Reshaping a nanobody against a heavy-metal-associated domain

A phenylalanine on a strand beside a helix is the one large aromatic residue in this binding site. It belongs to the target, a heavy-metal-associated domain-containing protein from an Ignavibacteria bacterium. The binder is a 126-residue nanobody, numbered sequentially along its chain. All structures and effects on binding here are computed predictions, not measurements.

Target sequence: MAEKILTIENMSCHHCVMAVQKELGKLPLNSFSVEIGSAKVNYDELKTTLEDIEKAVEEAGYKVRKD

Starting nanobody: EVQLLESGGGLVQAGDSLRLSCAASGRTDNILVMGWFRQAPGKEREFVAAIATFNGNTYYADSVKGRFTISRDNAKNTVYLQMNSLKPEDTAIYYCAASTWFRNREYPRESDFQYWGQGTQVTVSS

The two are predicted to dock like this:
Amino acid sequence: MAEKILTIENMSCHHCVMAVQKELGKLPLNSFSVEIGSAKVNYDELKTTLEDIEKAVEEAGYKVRKD
Amino acid sequence: EVQLLESGGGLVQAGDSLRLSCAASGRTDNILVMGWFRQAPGKEREFVAAIATFNGNTYYADSVKGRFTISRDNAKNTVYLQMNSLKPEDTAIYYCAASTWFRNREYPRESDFQYWGQGTQVTVSS
Repeated sequence: MAEKILTIENMSCHHCVMAVQKELGKLPLNSFSVEIGSAKVNYDELKTTLEDIEKAVEEAGYKVRKD
Repeated sequence: EVQLLESGGGLVQAGDSLRLSCAASGRTDNILVMGWFRQAPGKEREFVAAIATFNGNTYYADSVKGRFTISRDNAKNTVYLQMNSLKPEDTAIYYCAASTWFRNREYPRESDFQYWGQGTQVTVSS
């Protein structure tokens, strides 16, 4: 089980939040929450990688800050 | 800073239908799940139904499956609970609830929800 807080760049509006929610909802995450500028995810590393999650945020149109 | 306002409760006879509404206002863009819980006198509050805002998936307690339907107006941040074939055991205060988290499990739990309405009374007489 892994838990991660992602900082999401250039995410400043409410419909941006919905786009990220829709893409994260496609992954088999255990749980998630999305706010302007961030996402918190809990996932099973056997089912999903951090790279998969970052790619989902990119599919929504935003970039994850690497730290 | 989300406010939830329920409406539509009342007194009905067994076999009747009622439709509850819950309007969300305030900072609603983070809401991932909206739903309904109920509490009968002397009992613990129990889950009734929920809907995930991002995909429209619905969840129901076994006791209401086939009788209750949850739906959402995508444009209005409003959820509805259509309650058909009401029974005296459905008598309770019905609470609207909202969560900024989605949790991937069979039933949402009361502890998953951060925002609650004041409740609306539903009374079903025999």

At the start, the binder's CDR3 loop, from Thr100 to Asn104, runs along target residues Leu29 to Ser33. Leu32 in CDR1 and Phe54 in CDR2 both rest against the target's Phe32 and its helix residue Gln21. Each step makes substitutions in the best binder so far, called the parent.

For Asn30Arg/Leu32Tyr, predicted binding to the target is far lower than the parent's. Binder Asn30 had leaned on target Glu35, and Leu32 on target Gln21 and Phe32, but the variant cannot be placed reliably. Both new side chains are larger, so crowding is plausible, though neither can be blamed alone.

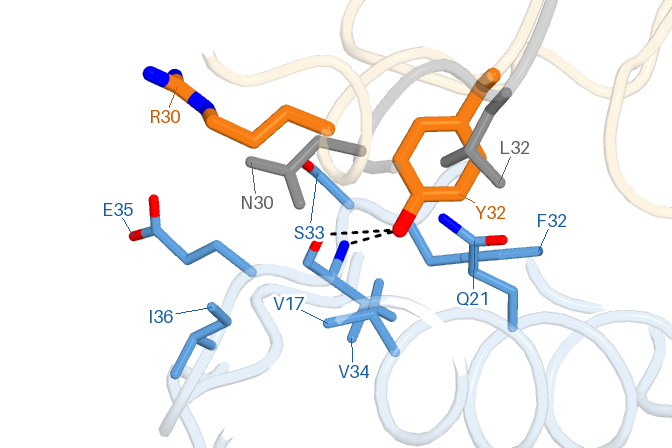
Asn30Arg/Leu32Tyr near target Gln21, Phe32 and Glu35, with old side chains gray, new ones orange and target residues blue. These views use one predicted model apiece and draw its polar contacts as dashes; the text counts only contacts that most of the models share.

With Arg103Thr in place, the target is predicted to be engaged less well than by the parent. Threonine still meets target Ser31, as arginine did, but the backbone hydrogen bond between binder Thr100 and target Ser33 disappears. In this parent, the substitution may shift how the loop lies along the strand.

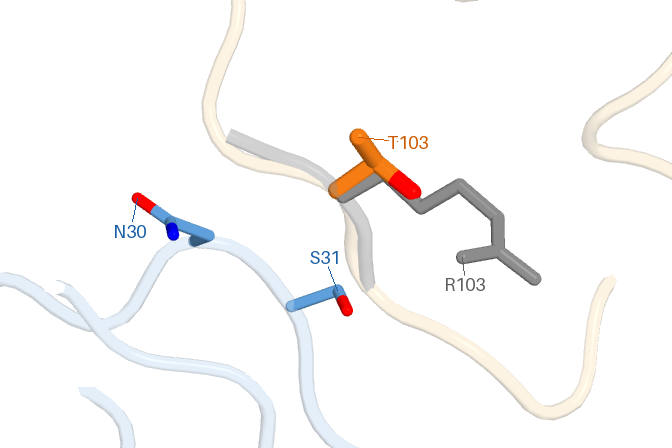
Arg103Thr beside target Asn30 and Ser31.

The Asp29Glu/Phe102Ser variant, set against the parent, is a weaker predicted binder. The longer glutamate keeps aspartate's contacts with target His14 and Gln21, adds a hydrogen bond to that histidine and reaches target Val17. Ser102 preserves the backbone pairing with target Phe32, but binder Asn104 loses its hydrogen bond to the backbone of target Leu29. Added contacts in one place need not improve the whole.

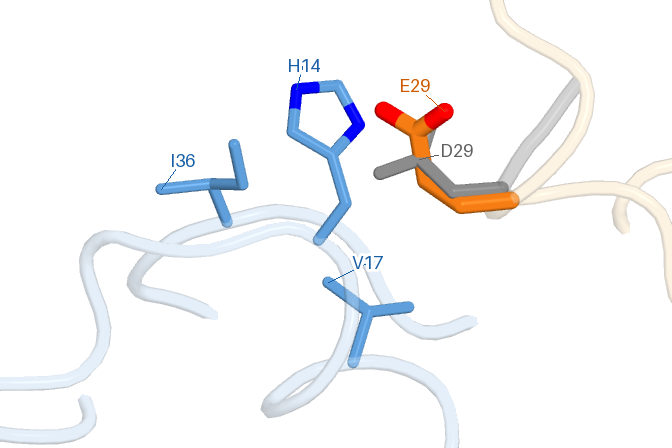
Asp29Glu with target His14, Val17 and Ile36.

For Leu32Arg/Phe54Val, we'd expect binding to be much weaker than the parent's. Both original side chains lay against target Gln21 and Phe32, and no dependable arrangement emerges without them. Bringing a charge to this largely nonpolar contact while removing a ring probably suits it poorly.

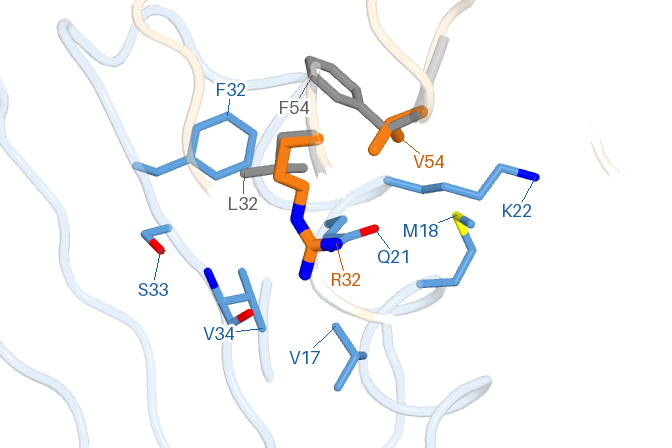
Leu32Arg/Phe54Val laid onto the parent's pose, near target Gln21 and Phe32.

The Arg27Ser/Phe102Gly variant is one to drop, with far poorer predicted binding. Its position on the target is uncertain. Binder Arg27 had no lasting contact, whereas Phe102 paired its backbone with target Phe32 and packed against it. Suspicion therefore falls on the glycine, which removes a side chain and can loosen a strand.

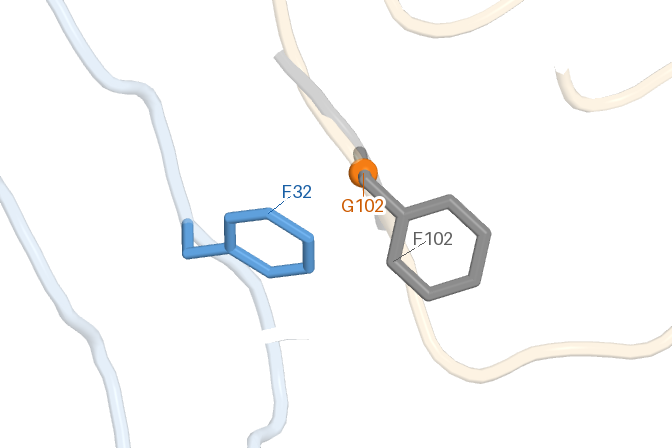
Phe102Gly beside target Phe32.

The modelled interface for Asp29Thr/Phe54Met is likely worse than the parent's. Threonine gains a hydrogen bond to target His14. Methionine keeps the old ring's contacts with target Gly25 and Phe32 but not Gln21, and binder Asn104 again lets go of target Leu29. Those losses may outweigh the new bond.

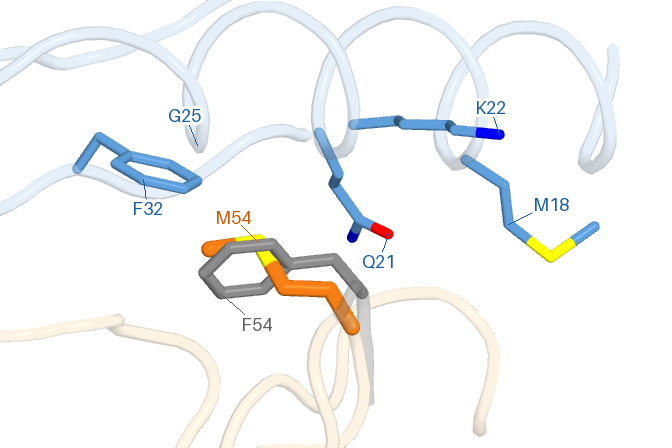
Phe54Met among target Gln21, Gly25 and Phe32.

For Arg103Ile/Asn104Leu, computed binding is far lower, and no clear complex forms. In the parent, Arg103 touches target Ser31, while Asn104 hydrogen-bonds to the backbones of target Leu29 and Asn30. Leucine resembles asparagine in size but lacks its amide, so the loop may lose a polar anchor. The starting design remains the parent.

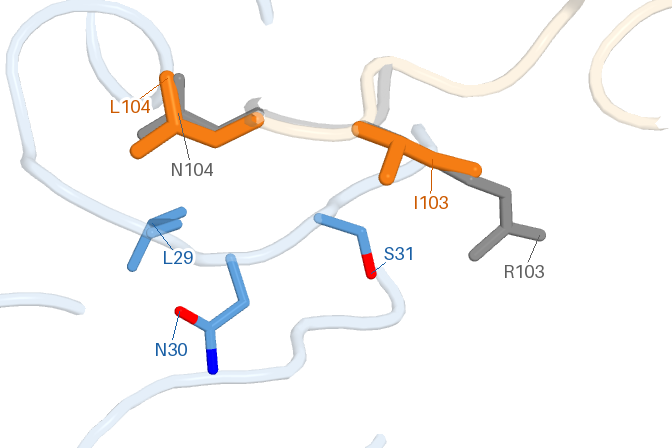
Arg103Ile/Asn104Leu along target Leu29, Asn30 and Ser31.

With Asp29Tyr in place, the target is predicted to be engaged better than by the parent. Aspartate touched target His14 and made a backbone hydrogen bond with target Gln21. Tyrosine gives up that bond but spreads across target His14, Val17 and Ile36. A broad ring seems to suit this mostly nonpolar patch better than a short, charged group. This variant becomes the parent.

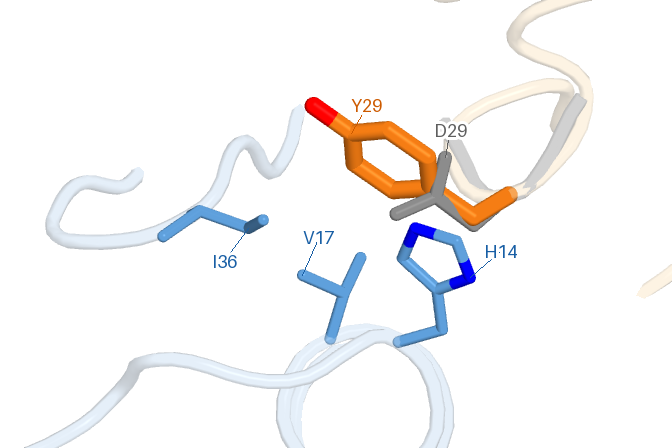
Asp29Tyr with target His14, Val17 and Ile36.

The Tyr29Leu/Phe54Leu variant, set against the new parent, is a much weaker predicted binder. At binder position 29, leucine keeps target His14 but trades Val17 and Ile36 for Met18 and a backbone bond with Gln21. Binder Leu54 falls short of target Gly25, and Asn104 loses its bond to target Leu29. Being nonpolar is apparently not enough to replace both rings.

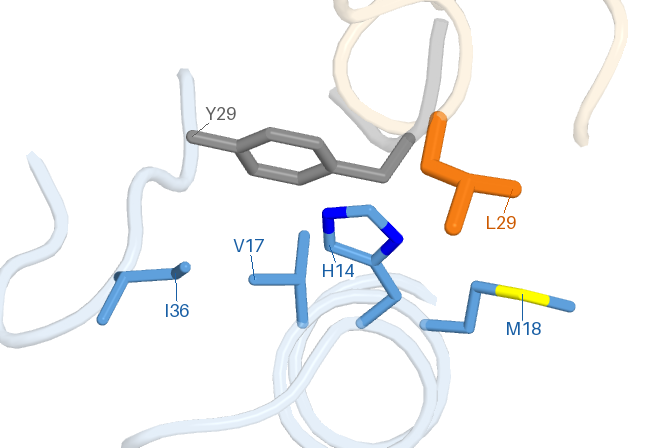
Tyr29Leu near target His14, Val17, Met18 and Ile36.

For Ile31Gln/Leu32Asn, we'd expect binding to be far weaker than the parent's. Binder position 31 only grazes target Gln21 either way. Asn32 hydrogen-bonds to target Gln21 and the backbone of target Phe32, but no longer packs against the latter, and binder Asn30 gains a bond to target Glu35. These bonds may not repay the cost of stripping water from polar groups.

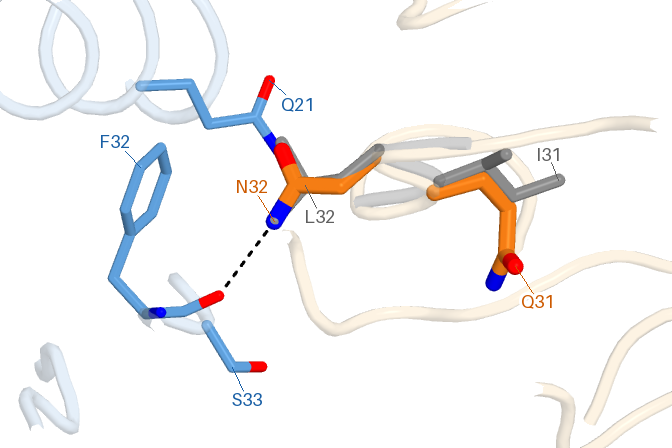
Ile31Gln/Leu32Asn beside target Gln21, Phe32 and Ser33.

The Phe54His variant brings no real gain or loss in predicted binding. Histidine holds on to target Gln21 and Phe32 and gives up only Gly25, suggesting that a flat ring of similar size can do the job even when more polar. The parent keeps its phenylalanine.

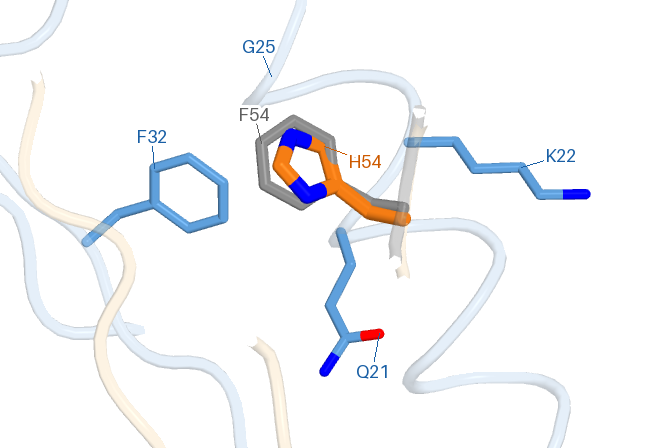
Phe54His among target Gln21, Lys22, Gly25 and Phe32.

The computed interface for Leu32Arg/Arg103Glu is likely far worse than the parent's. The old residues met target Gln21, Phe32 and Ser31, while the new ones have no trustworthy placement. This second setback with arginine at binder position 32 suggests a poor fit there, although the charge reversal at 103 could contribute.

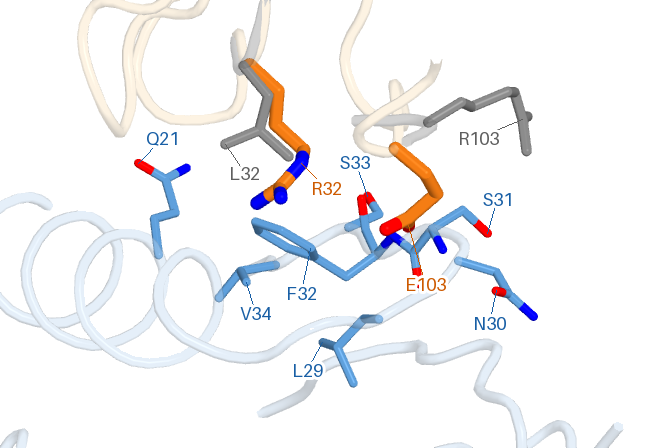
Leu32Arg/Arg103Glu laid onto the parent's pose, near target Gln21, Ser31 and Phe32.

For Trp101His/Phe102Leu, predicted binding is much lower, with no settled position on the target. Binder Trp101 had covered target Ser31, Phe32, Ser33 and Lys40, with Phe102 alongside. Histidine probably cannot span the same stretch of sheet, but its effect is not separable from the leucine's.

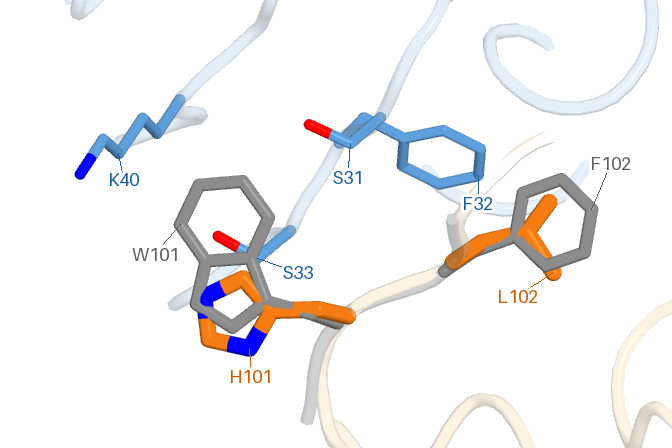
Trp101His/Phe102Leu with target Ser31, Phe32, Ser33 and Lys40.

With Leu32Phe in place, modelled engagement of the target is far worse than the parent's. Leucine fitted against target Gln21 and Phe32, whereas the variant finds no convincing fit. Because this substitution stands alone and stays nonpolar, it is the clearest sign that room at binder position 32 is limited.

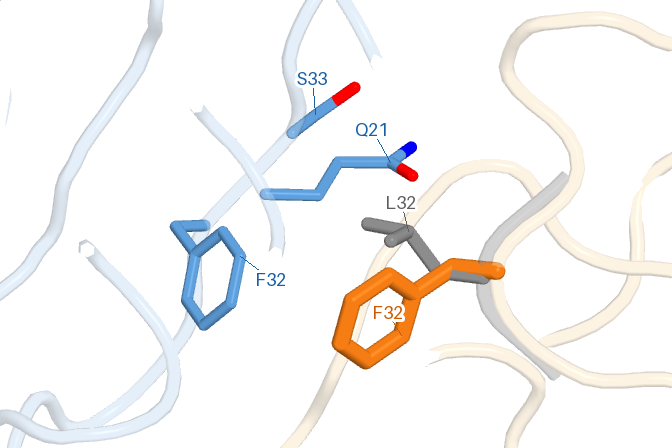
Binder Leu32Phe beside target Gln21, Phe32 and Ser33.

The Phe54Trp/Phe102Tyr variant, set against the parent, is a weaker binder in prediction. Tyr102 retains the backbone pairing and packing with target Phe32. Trp54 touches target Gly25 and Phe32 but loses Gln21, as methionine did. The larger ring may sit awkwardly against the helix, though the tyrosine could share the cost.

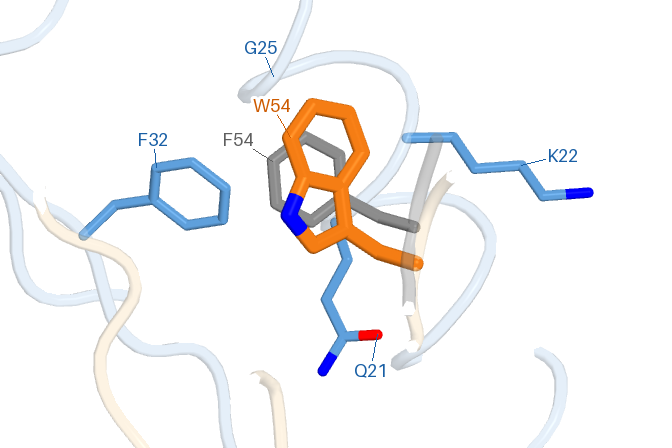
Phe54Trp among target Gln21, Lys22, Gly25 and Phe32.

For Asn30Ser/Leu32Ala, we'd expect binding to be stronger than the parent's. Binder Asn30 only brushed the target in this parent, while serine hydrogen-bonds to the backbone of target Val34. Alanine withdraws from target Phe32 and scarcely meets Gln21, and binder Phe54 leaves target Gly25. Smaller side chains may let CDR1 settle more comfortably, but the credit belongs to the pair. Both are carried forward alongside Tyr29.

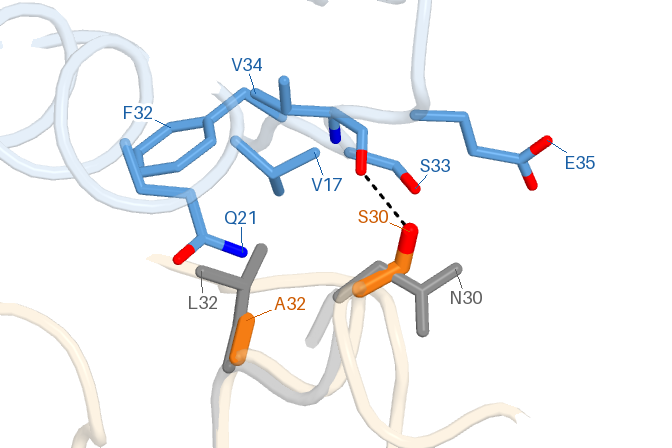
Asn30Ser/Leu32Ala near target Gln21, Phe32, Val34 and Glu35.

The Phe54Glu/Arg103Thr variant is discarded, as it is predicted to bind far worse. Binder Phe54 had rested on target Gln21, Lys22 and Phe32, and Arg103 on target Ser31, but no reliable complex remains. A carboxylate is probably a poor substitute for the ring, even with a lysine nearby.

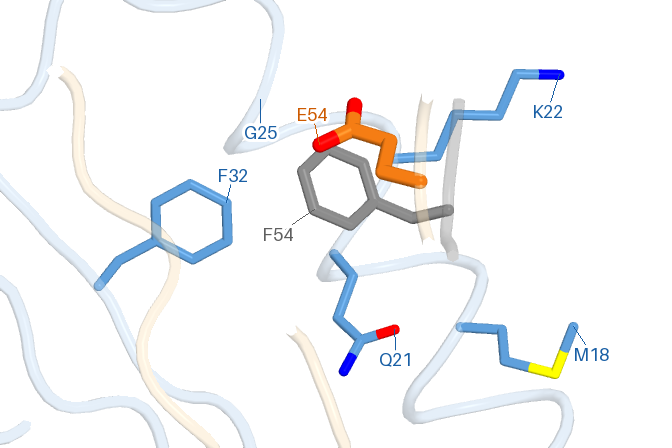
Phe54Glu near target Gln21, Lys22 and Phe32.

The modelled interface for Thr100Val/Phe102Ile is likely much worse than the parent's. Valine loses threonine's backbone hydrogen bond with target Ser33, although Ile102 stays paired with target Phe32. Farther off, binder Phe54 parts from target Phe32, and Asn104 loses its bond to target Leu29. Changes in this stretch of CDR3 seem to spread through the interface.

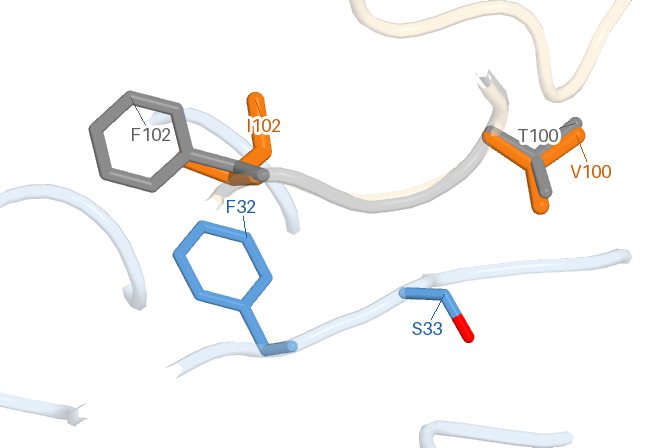
Thr100Val/Phe102Ile along target Phe32 and Ser33.

For Arg103Thr/Tyr107Gln, predicted binding is higher, and both substitutions are kept. Thr103 only skims target Asn30 and Ser31, where arginine packed against the serine, and binder position 107 has no steady contact before or after. Elsewhere, binder Arg27 gains a salt bridge with target Glu35, while Ser30 loses its bond to target Val34. The local contacts do not explain the gain. Since Arg103Thr alone was unfavorable earlier, Gln107 or the remodelled CDR1 may make the difference.

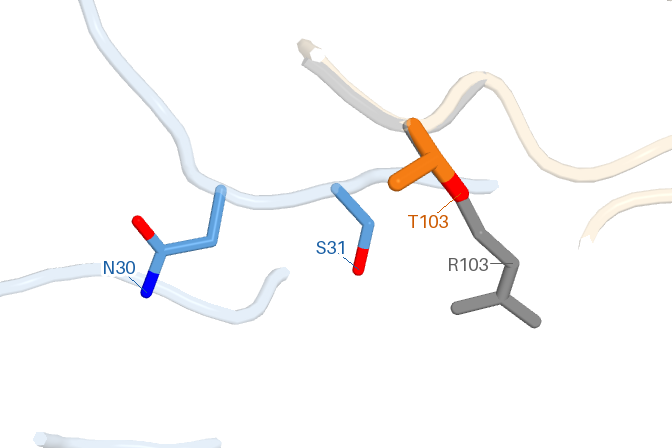
Arg103Thr beside target Asn30 and Ser31.

This last variant is the best overall. It carries Asp29Tyr/Asn30Ser/Leu32Ala/Arg103Thr/Tyr107Gln, has a confidently modelled interface and is predicted to bind far better than the starting design.

Final nanobody: EVQLLESGGGLVQAGDSLRLSCAASGRTYSIAVMGWFRQAPGKEREFVAAIATFNGNTYYADSVKGRFTISRDNAKNTVYLQMNSLKPEDTAIYYCAASTWFTNREQPRESDFQYWGQGTQVTVSS

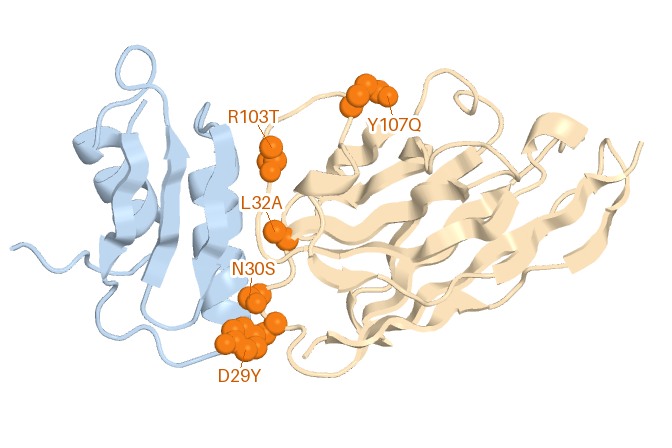
The final complex, with the target pale blue, the binder pale orange and side chains that differ from the start as orange spheres.

Against this target, the predictions favor a CDR3 that lies along the strand containing target Phe32. Binder Thr100 hydrogen-bonds with target Ser33, Trp101 lays a broad ring over the sheet, Phe102 pairs with target Phe32, and the amide of Asn104 reaches the backbone of target Leu29. Every variant altering these four fares worse, though each carries two substitutions.

Toward the helix, the predictions favor tyrosine at binder position 29, covering target His14, Val17 and Ile36, and a medium-sized ring at 54, phenylalanine or histidine, touching both target Gln21 and Phe32. Small residues do best at binder positions 30 and 32, as serine and alanine together. In the final design, binder Arg27, Tyr29 and Ser30 also surround target Glu35 with a salt bridge and hydrogen bonds.

The predictions argue against bulk at binder position 32 and, less directly, against polar or charged groups there, an acid at 54, and shrinking the rings at 101 and 102. Extra hydrogen bonds alone are a poor guide, and they deserve caution when existing packing or the hold on the strand is lost in exchange.